A binder to this thioredoxin-dependent peroxiredoxin faces a site built largely from loops, where nonpolar side chains lie among charged groups and polar main chain. The chemical problem is to cover this uneven surface with interactions that repay the cost of stripping away its water. All structures and effects on binding described here are computed, and none has been tested by experiment.

Target sequence: MTIPIGHSAPDFTLPDQDEQPFRLSDSAGKRLLLVFYPGDETPVCTRQLCDYRDGLDSFADLGVEVVGISRDDAESHRRFRERHQLPFTLLSDPDMSVADQYGCRGLLGMKRGVFLVDESGIVRYAHVEAVAAFRRRREELVEAIGSLE

The starting design is a helical minibinder of 64 residues: SEAERLLEMLSEESLEAYQALESRMEMILEEMKRRGASKEEIDRRAERFRERLRRFIRFLLANQ

Predicted complex (target, then binder):
């Protein structure tokens, strides 16, 4: 576990799928679920994000916005969003510098990780998958986030 | 990547073995940095580690 719960989420700026800058600290006042994933169009990543898409109302009811982060560029993100009807902002971290700050840099690519950053920029949930085939199911996240009140 | 796809096919036990080896390799690389190894030396060792990890994944798949 690389960022202890209760600590400030490392700030960053990354381009989104429309090449617009996304700065974490500009999201003060919102709850964000940051989803680091190995790559667009891979089977597990697709299942994970489609699962979260299918549960979008549950995240919205908790006041949580989902934001994906991978090494892919903006064009790949636009195609991935279009193909799978993903409503999420997808951010490009091609050198994995932000992933590294969150403990999601691996030797064979980006590790899968989820982080809940609260309205004050504090990490309230953190999980980095040791197993690339595993992903956090939306039900587990909704239950964990709901328990935080 | 092909390595990421192959990792998705591993059993839980095999994935734990992979993770243990990867973690050891990451510790070795971090120690090299701490001792002042050059970027070139670290990059070369990391690439050899990646090759070993790819072979290890295939070994695990073949034996599960």
């Amino acid at each position: 576990m690389t960022i202890p719960i209760g600590h400030s989420a490392p700030d960053f700026t990354l381009p989104d799928q429309d090449e617009q800058p996304f700065r974490l600290s500009d999201s003060a006042g919102k709850r964000l679920l940051l989803v680091f994933y190995p790559g667009d169009e891979t089977p597990v990543c697709t299942r994970q994000l489609c699962d979260y898409r299918d549960g979008l109302d549950s995240f919205a009811d908790l006041g949580v916005e989902v934001v994906g982060i991978s090494r892919d560029d903006a064009e790949s993100h636009r195609r991935f969003r279009e193909r799978h009807q993903l409503p999420f902002t997808l951010l490009s971290d091609p050198d994995m510098s932000v992933a590294d700050q969150y403990g999601c840099r691996g030797l064979l690519g980006m590790k899968r990780g989820v982080f809940l950053v609260d309205e004050s920029g504090i990490v309230r949930y953190a999980h980095v998958e040791a197993v690339a085939a595993f992903r956090r199911r939306r039900e587990e996240l909704v239950e964990a986030i709901g328990s935080l009140e | 990547s092909e390595a990421e796809r192959l990792l998705e096919m591993l059993s839980e036990e095999s994935l734990e073995a992979y993770q243990a080896l990867e973690s050891r390799m990451e510790m070795i690389l971090e120690e090299m940095k701490r001792r002042g190894a050059s970027k070139e030396e670290i990059d070369r060792r990391a690439e050899r580690f990646r090759e070993r990890l790819r072979r290890f994944i295939r070994f695990l798949l073949a034996n599960q």

## Threonine at position 12

The first variant has threonine in place of Glu12, in helix 2 of a binder that cannot be placed reliably on the target. Predicted affinity is essentially unchanged, and the starting sequence remains the working design. The variant's placement is also uncertain, leaving no contacts to interpret.

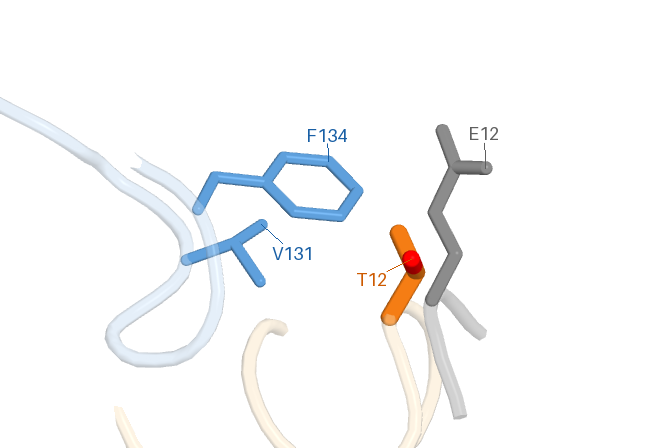
Threonine in place of Glu12 near target Val131 and Phe134, with the old side chain gray, the new one orange and target residues blue. The close-ups each come from a single predicted structure, whose polar contacts are dashed; some don't hold up in repeat predictions, and the text doesn't count them.

## Glutamine at position 15

Glutamine is introduced in place of Leu15, a helix 2 residue with no assignable contacts. The mutation is predicted to stabilize the complex and enters the working design. The binder now has a defined position, with Gln15 lying against target Val131 and hydrogen bonding to the backbone of Ala132 and Ala133. The amide probably anchors the helix to this loop through bonds that a leucine side chain cannot form.

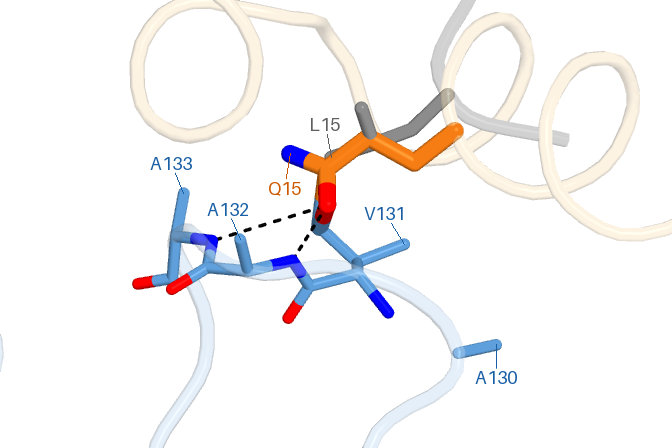
Glutamine in place of Leu15, with target Ala130, Val131, Ala132 and Ala133.

## Lysine at position 50

In helix 3, binder Arg50 rests against target Leu107 and Leu108 and hydrogen bonds to the Leu107 backbone. Lysine in place of Arg50 leaves predicted affinity about the same, so arginine stays. Lysine retains only the Leu108 contact, suggesting that a long, cationic side chain can serve here without the hydrogen bond.

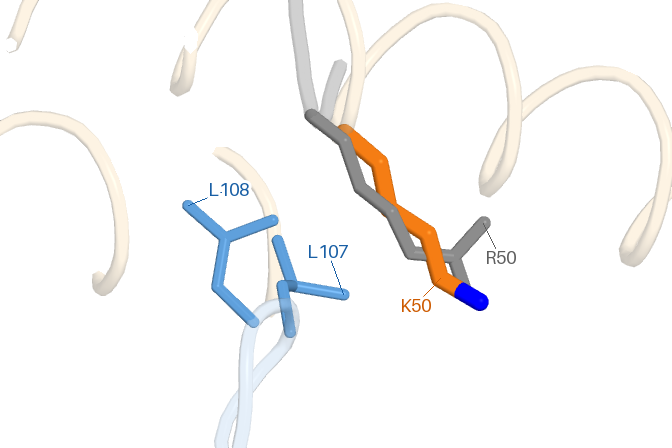
Lysine in place of Arg50, with target Leu107 and Leu108.

## Valine at 15, tryptophan at 49

This variant combines valine in place of Gln15, which engages target Val131 to Ala133, with tryptophan in place of Phe49, a helix 3 residue that grazes target Leu107. Predicted affinity is lower, and neither is kept. The binder no longer settles into a clear position. Valine's inability to make the amide's hydrogen bonds is a plausible cause, but the bulkier tryptophan may contribute.

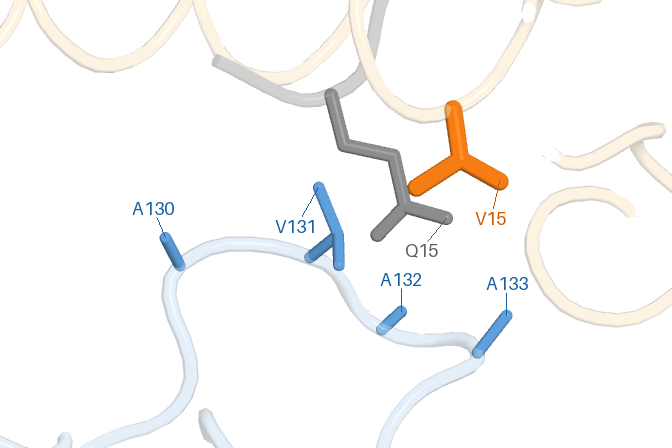
Valine in place of Gln15, with target Ala130 through Ala133.

## Leucine at position 22

Binder Glu22, in helix 2, contacts target Leu107 and hydrogen bonds to its backbone. Leucine in place of Glu22 is predicted to destabilize the complex greatly and is discarded. No dependable arrangement emerges. Although leucine would seem to suit a nonpolar neighbor, it apparently cannot make up for the carboxylate's bond to the main chain.

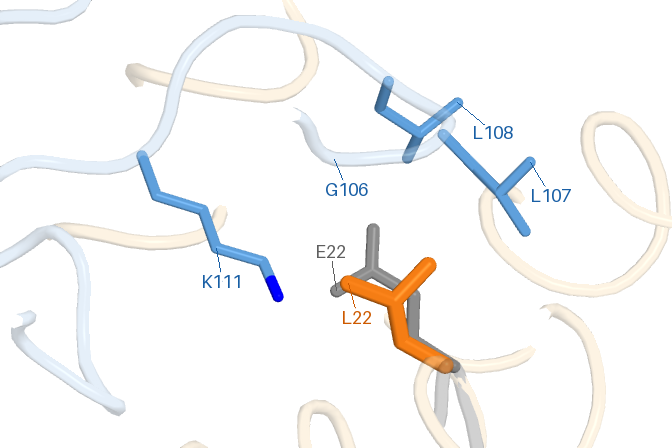
Leucine in place of Glu22, overlaid on the earlier design's pose, with target Gly106, Leu107, Leu108 and Lys111.

## Glycine at 3, tryptophan at 49

Glycine in place of Ala3, which meets target Leu108 from helix 1, is paired with tryptophan in place of Phe49, at the edge of target Leu107. Together they lower predicted affinity, and the working design stands. The binding mode becomes uncertain. Glycine removes a methyl contact and may loosen the helix, but tryptophan is never tested alone, so the effects cannot be separated.

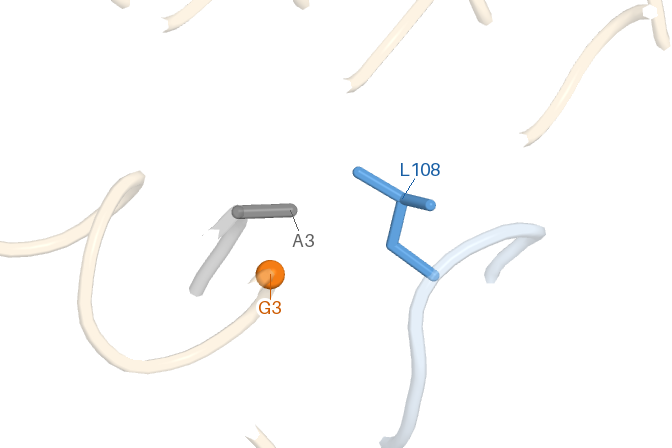
Glycine in place of Ala3, with target Leu108.

## Tryptophan at position 29

Binder Leu29, in helix 2, only brushes target Leu107. With tryptophan in place of Leu29, predicted affinity is much lower, and leucine is retained. The variant has no reliable placement. So slight an original contact does not explain the loss; the large indole may crowd the interface or disturb the binder's own helical packing.

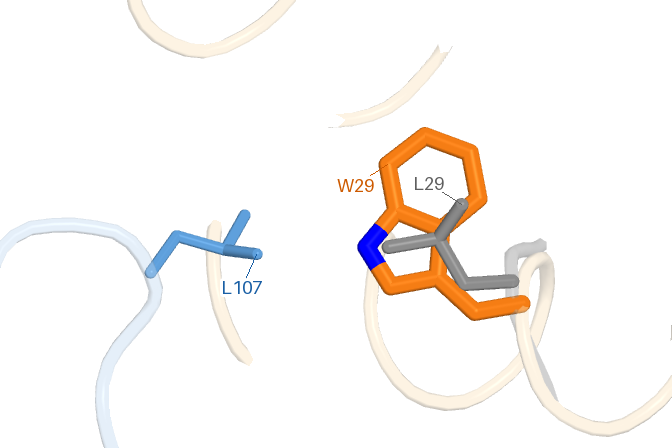
Tryptophan in place of Leu29, overlaid on the earlier design's pose, with target Leu107.

## Leucine at 18, tryptophan at 19

Two helix 2 neighbors change together: leucine in place of Tyr18, which lies against target Leu108, and tryptophan in place of Gln19, which contacts target Ala130. The pair is predicted to destabilize the complex and is dropped. Its contacts cannot be assigned. Reduced coverage of Leu108, excess bulk beside Ala130, or both could be responsible.

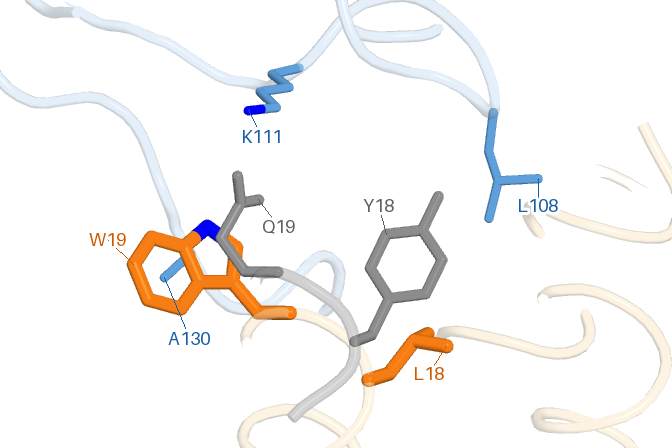
Leucine in place of Tyr18 and tryptophan in place of Gln19, with target Leu108, Lys111 and Ala130.

## Leucine at 15, glutamate at 19

Binder Gln15 and Gln19 together contact the target loop from Ala130 to Ala133. Leucine in place of Gln15 with glutamate in place of Gln19 gives lower predicted affinity, so both glutamines remain. As at the start, the binder's position is unresolved. Losing the hydrogen bonds at position 15 may suffice to explain this, although the new negative charge could also matter.

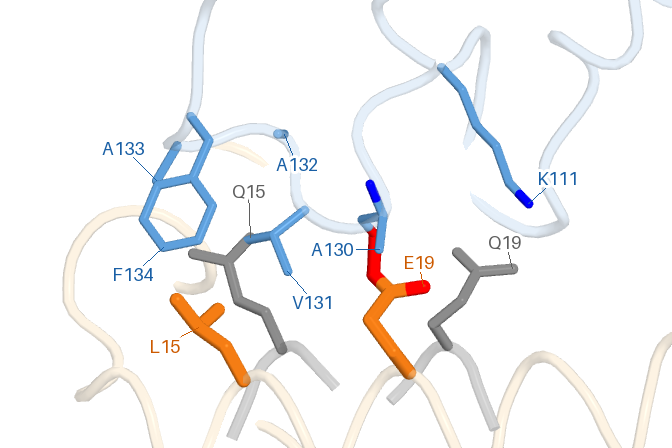
Leucine in place of Gln15 and glutamate in place of Gln19, with target Lys111 and Ala130 through Phe134.

## Asparagine at position 50

The next variant carries asparagine in place of Arg50, the residue that spans target Leu107 and Leu108 and bonds to the Leu107 backbone. Predicted affinity falls sharply, and arginine is kept. No clear binding mode survives. Since lysine is tolerated without the hydrogen bond, asparagine more likely lacks the necessary reach, positive charge or helix preference.

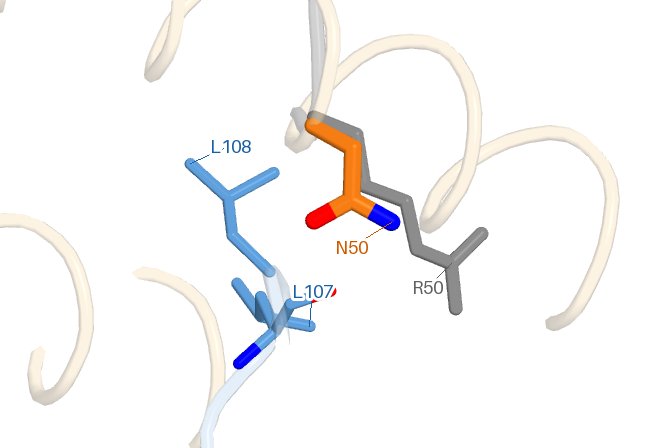
Asparagine in place of Arg50, overlaid on the earlier design's pose, with target Leu107 and Leu108.

## Valine at position 53

From helix 3, binder Leu53 nestles against target Leu107 and Leu108. Valine in place of Leu53 is predicted to destabilize the complex severely and is not adopted. The variant cannot be positioned with confidence. Nonpolar character alone seems insufficient: valine is shorter, and its branching near the backbone suits a helix less well.

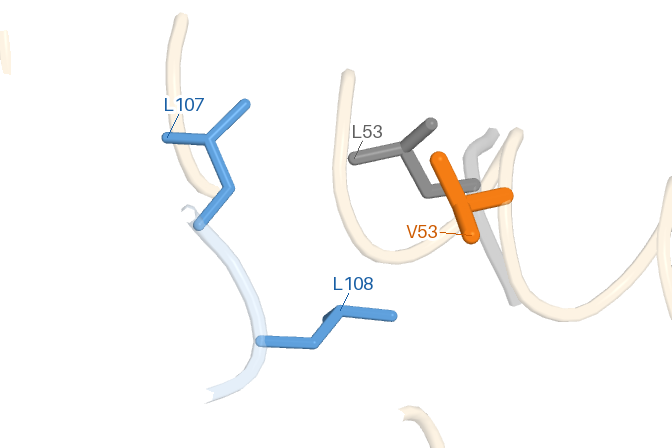
Valine in place of Leu53, overlaid on the earlier design's pose, with target Leu107 and Leu108.

## Asparagine at position 19

Asparagine in place of Gln19 shortens by one methylene a side chain that touches target Ala130. Predicted affinity is much higher, and this variant becomes the working design. Binder Asn19 hydrogen bonds to the Ala130 backbone, while binder Gln15 gives up its bond to target Ala133. The shorter side chain probably holds its amide at a better distance from the main chain, with less flexibility to lose.

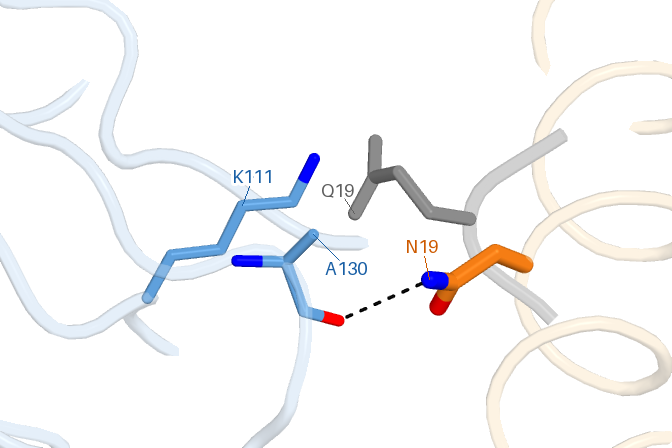
Asparagine in place of Gln19, with target Lys111 and Ala130.

## Isoleucine at position 19

Isoleucine is then put in place of Asn19, the partner of the target Ala130 backbone. A large destabilization of the complex is predicted, so asparagine stays. The binder's placement becomes doubtful. A hydrocarbon side chain cannot form the hydrogen bond, which supports a polar role for this position.

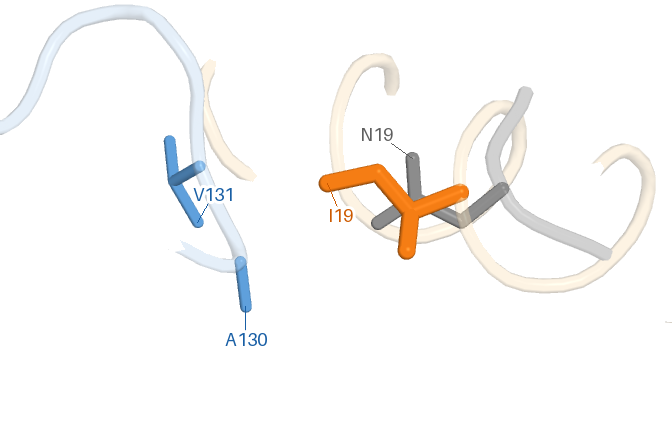
Isoleucine in place of Asn19, with target Ala130 and Val131.

## Phenylalanine at position 15

Binder Gln15 now contacts target Val131 and bonds to the Ala132 backbone. Phenylalanine in place of Gln15 makes predicted affinity much lower and is set aside. The ring lies across target Ala130, Val131 and Ala132, but the hydrogen bond is gone, and binder Glu8 loses contact with Ala132. Broader nonpolar contact appears to be a poor exchange for the amide.

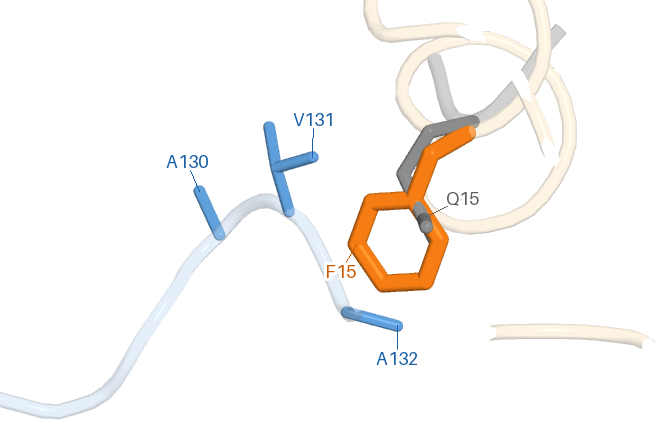
Phenylalanine in place of Gln15, with target Ala130, Val131 and Ala132.

## Alanine at 4, proline at 12

In helix 1, binder Glu4 contacts target Pro38 and hydrogen bonds to the backbone of target Met110, while binder Glu12 rests on target Phe134. Alanine in place of Glu4 and proline in place of Glu12 are together predicted to stabilize the complex strongly, and both are carried forward.

Ala4 only skims target Pro38 and Thr42, and Pro12 scarcely reaches Phe134, so the contacts do not explain the gain. Removing two carboxylates may reduce the cost of desolvation, and proline may stiffen the start of helix 2. Neither mutation can be credited alone.

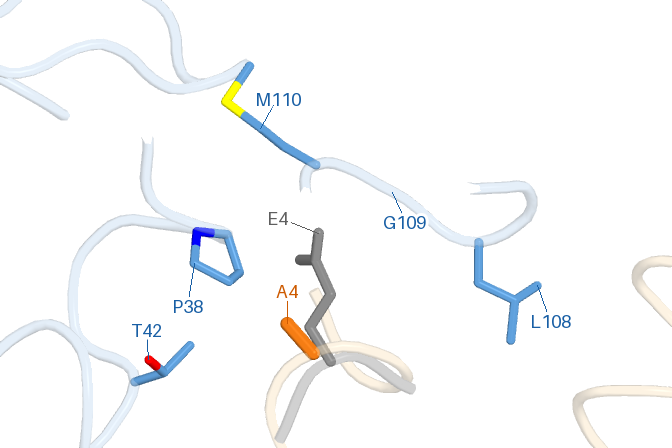
Alanine in place of Glu4, with target Pro38, Thr42, Leu108, Gly109 and Met110.

## Glutamate at position 25

Glutamate in place of Met25 alters a helix 2 residue that leans on target Leu107. Predicted affinity hardly moves, and methionine remains. Glutamate makes only glancing contact with Leu107, which suggests a peripheral position where a charge can stay solvated.

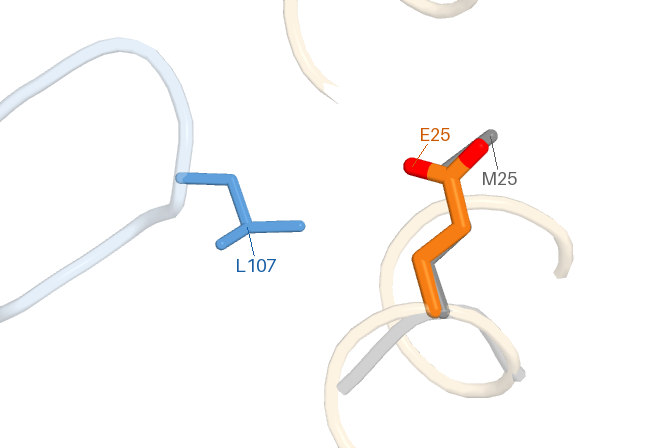
Glutamate in place of Met25, with target Leu107.

## Leucine at position 15

Leucine in place of Gln15, this time alone, changes the residue that meets target Val131 and bonds to the Ala132 backbone. Predicted affinity is far lower, and glutamine is retained. Leucine touches Val131 and Ala132 without a hydrogen bond, and binder Arg5 loses its packing against target Thr42. As with phenylalanine, the missing amide is the likely cause.

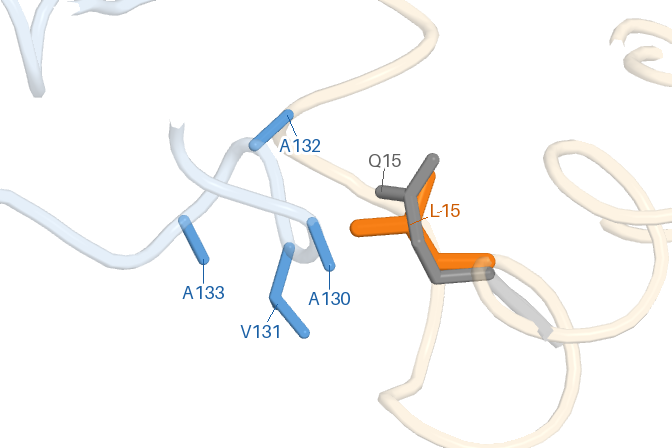
Leucine in place of Gln15, with target Ala130 through Ala133.

## What the predictions favor

The best design overall carries Ala4, Pro12, Gln15 and Asn19. Its interface is modeled with confidence, and its predicted affinity is much higher than that of the starting design.

Final sequence: SEAARLLEMLSPESQEAYNALESRMEMILEEMKRRGASKEEIDRRAERFRERLRRFIRFLLANQ

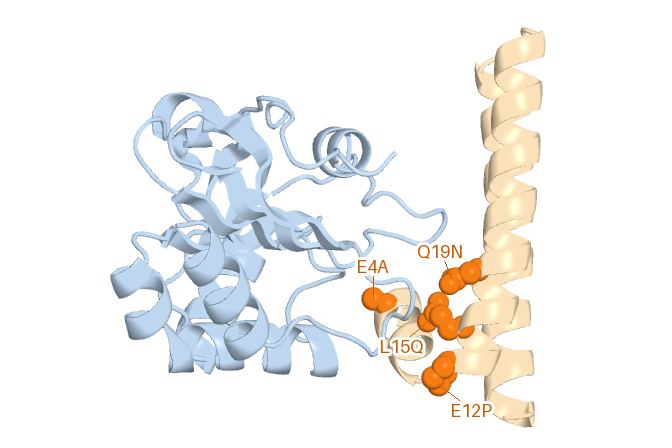
The final complex, with the target pale blue, the binder pale orange and side chains that differ from the start as orange spheres.

Along the target loop from Ala130 to Ala132, the predictions favor amides that reach the backbone: glutamine at binder position 15 and asparagine at 19. Hydrophobic replacements are best avoided at both, despite the loop's nonpolar side chains.

Around target Leu107 and Leu108, they favor leucine at binder position 53, a hydrogen-bonding glutamate at 22, and a long, cationic residue at 50. Position 25 tolerates glutamate, whereas markedly shorter side chains at 50, valine at 53, leucine at 22 and tryptophan at 29 are disfavored. Binder Ala3 and Tyr18 also cover Leu108, though the evidence for keeping them comes only from paired mutations.

Elsewhere, binder Arg5 bonds to the backbone of target Glu41, and binder Glu8 bonds to target Thr42 and the Val44 backbone while forming a salt bridge with target Arg112. Neither is varied, so their importance is inferred from structure alone. At binder positions 4 and 12, the predictions prefer compact, uncharged alanine and proline, taken as a pair, to the two glutamates.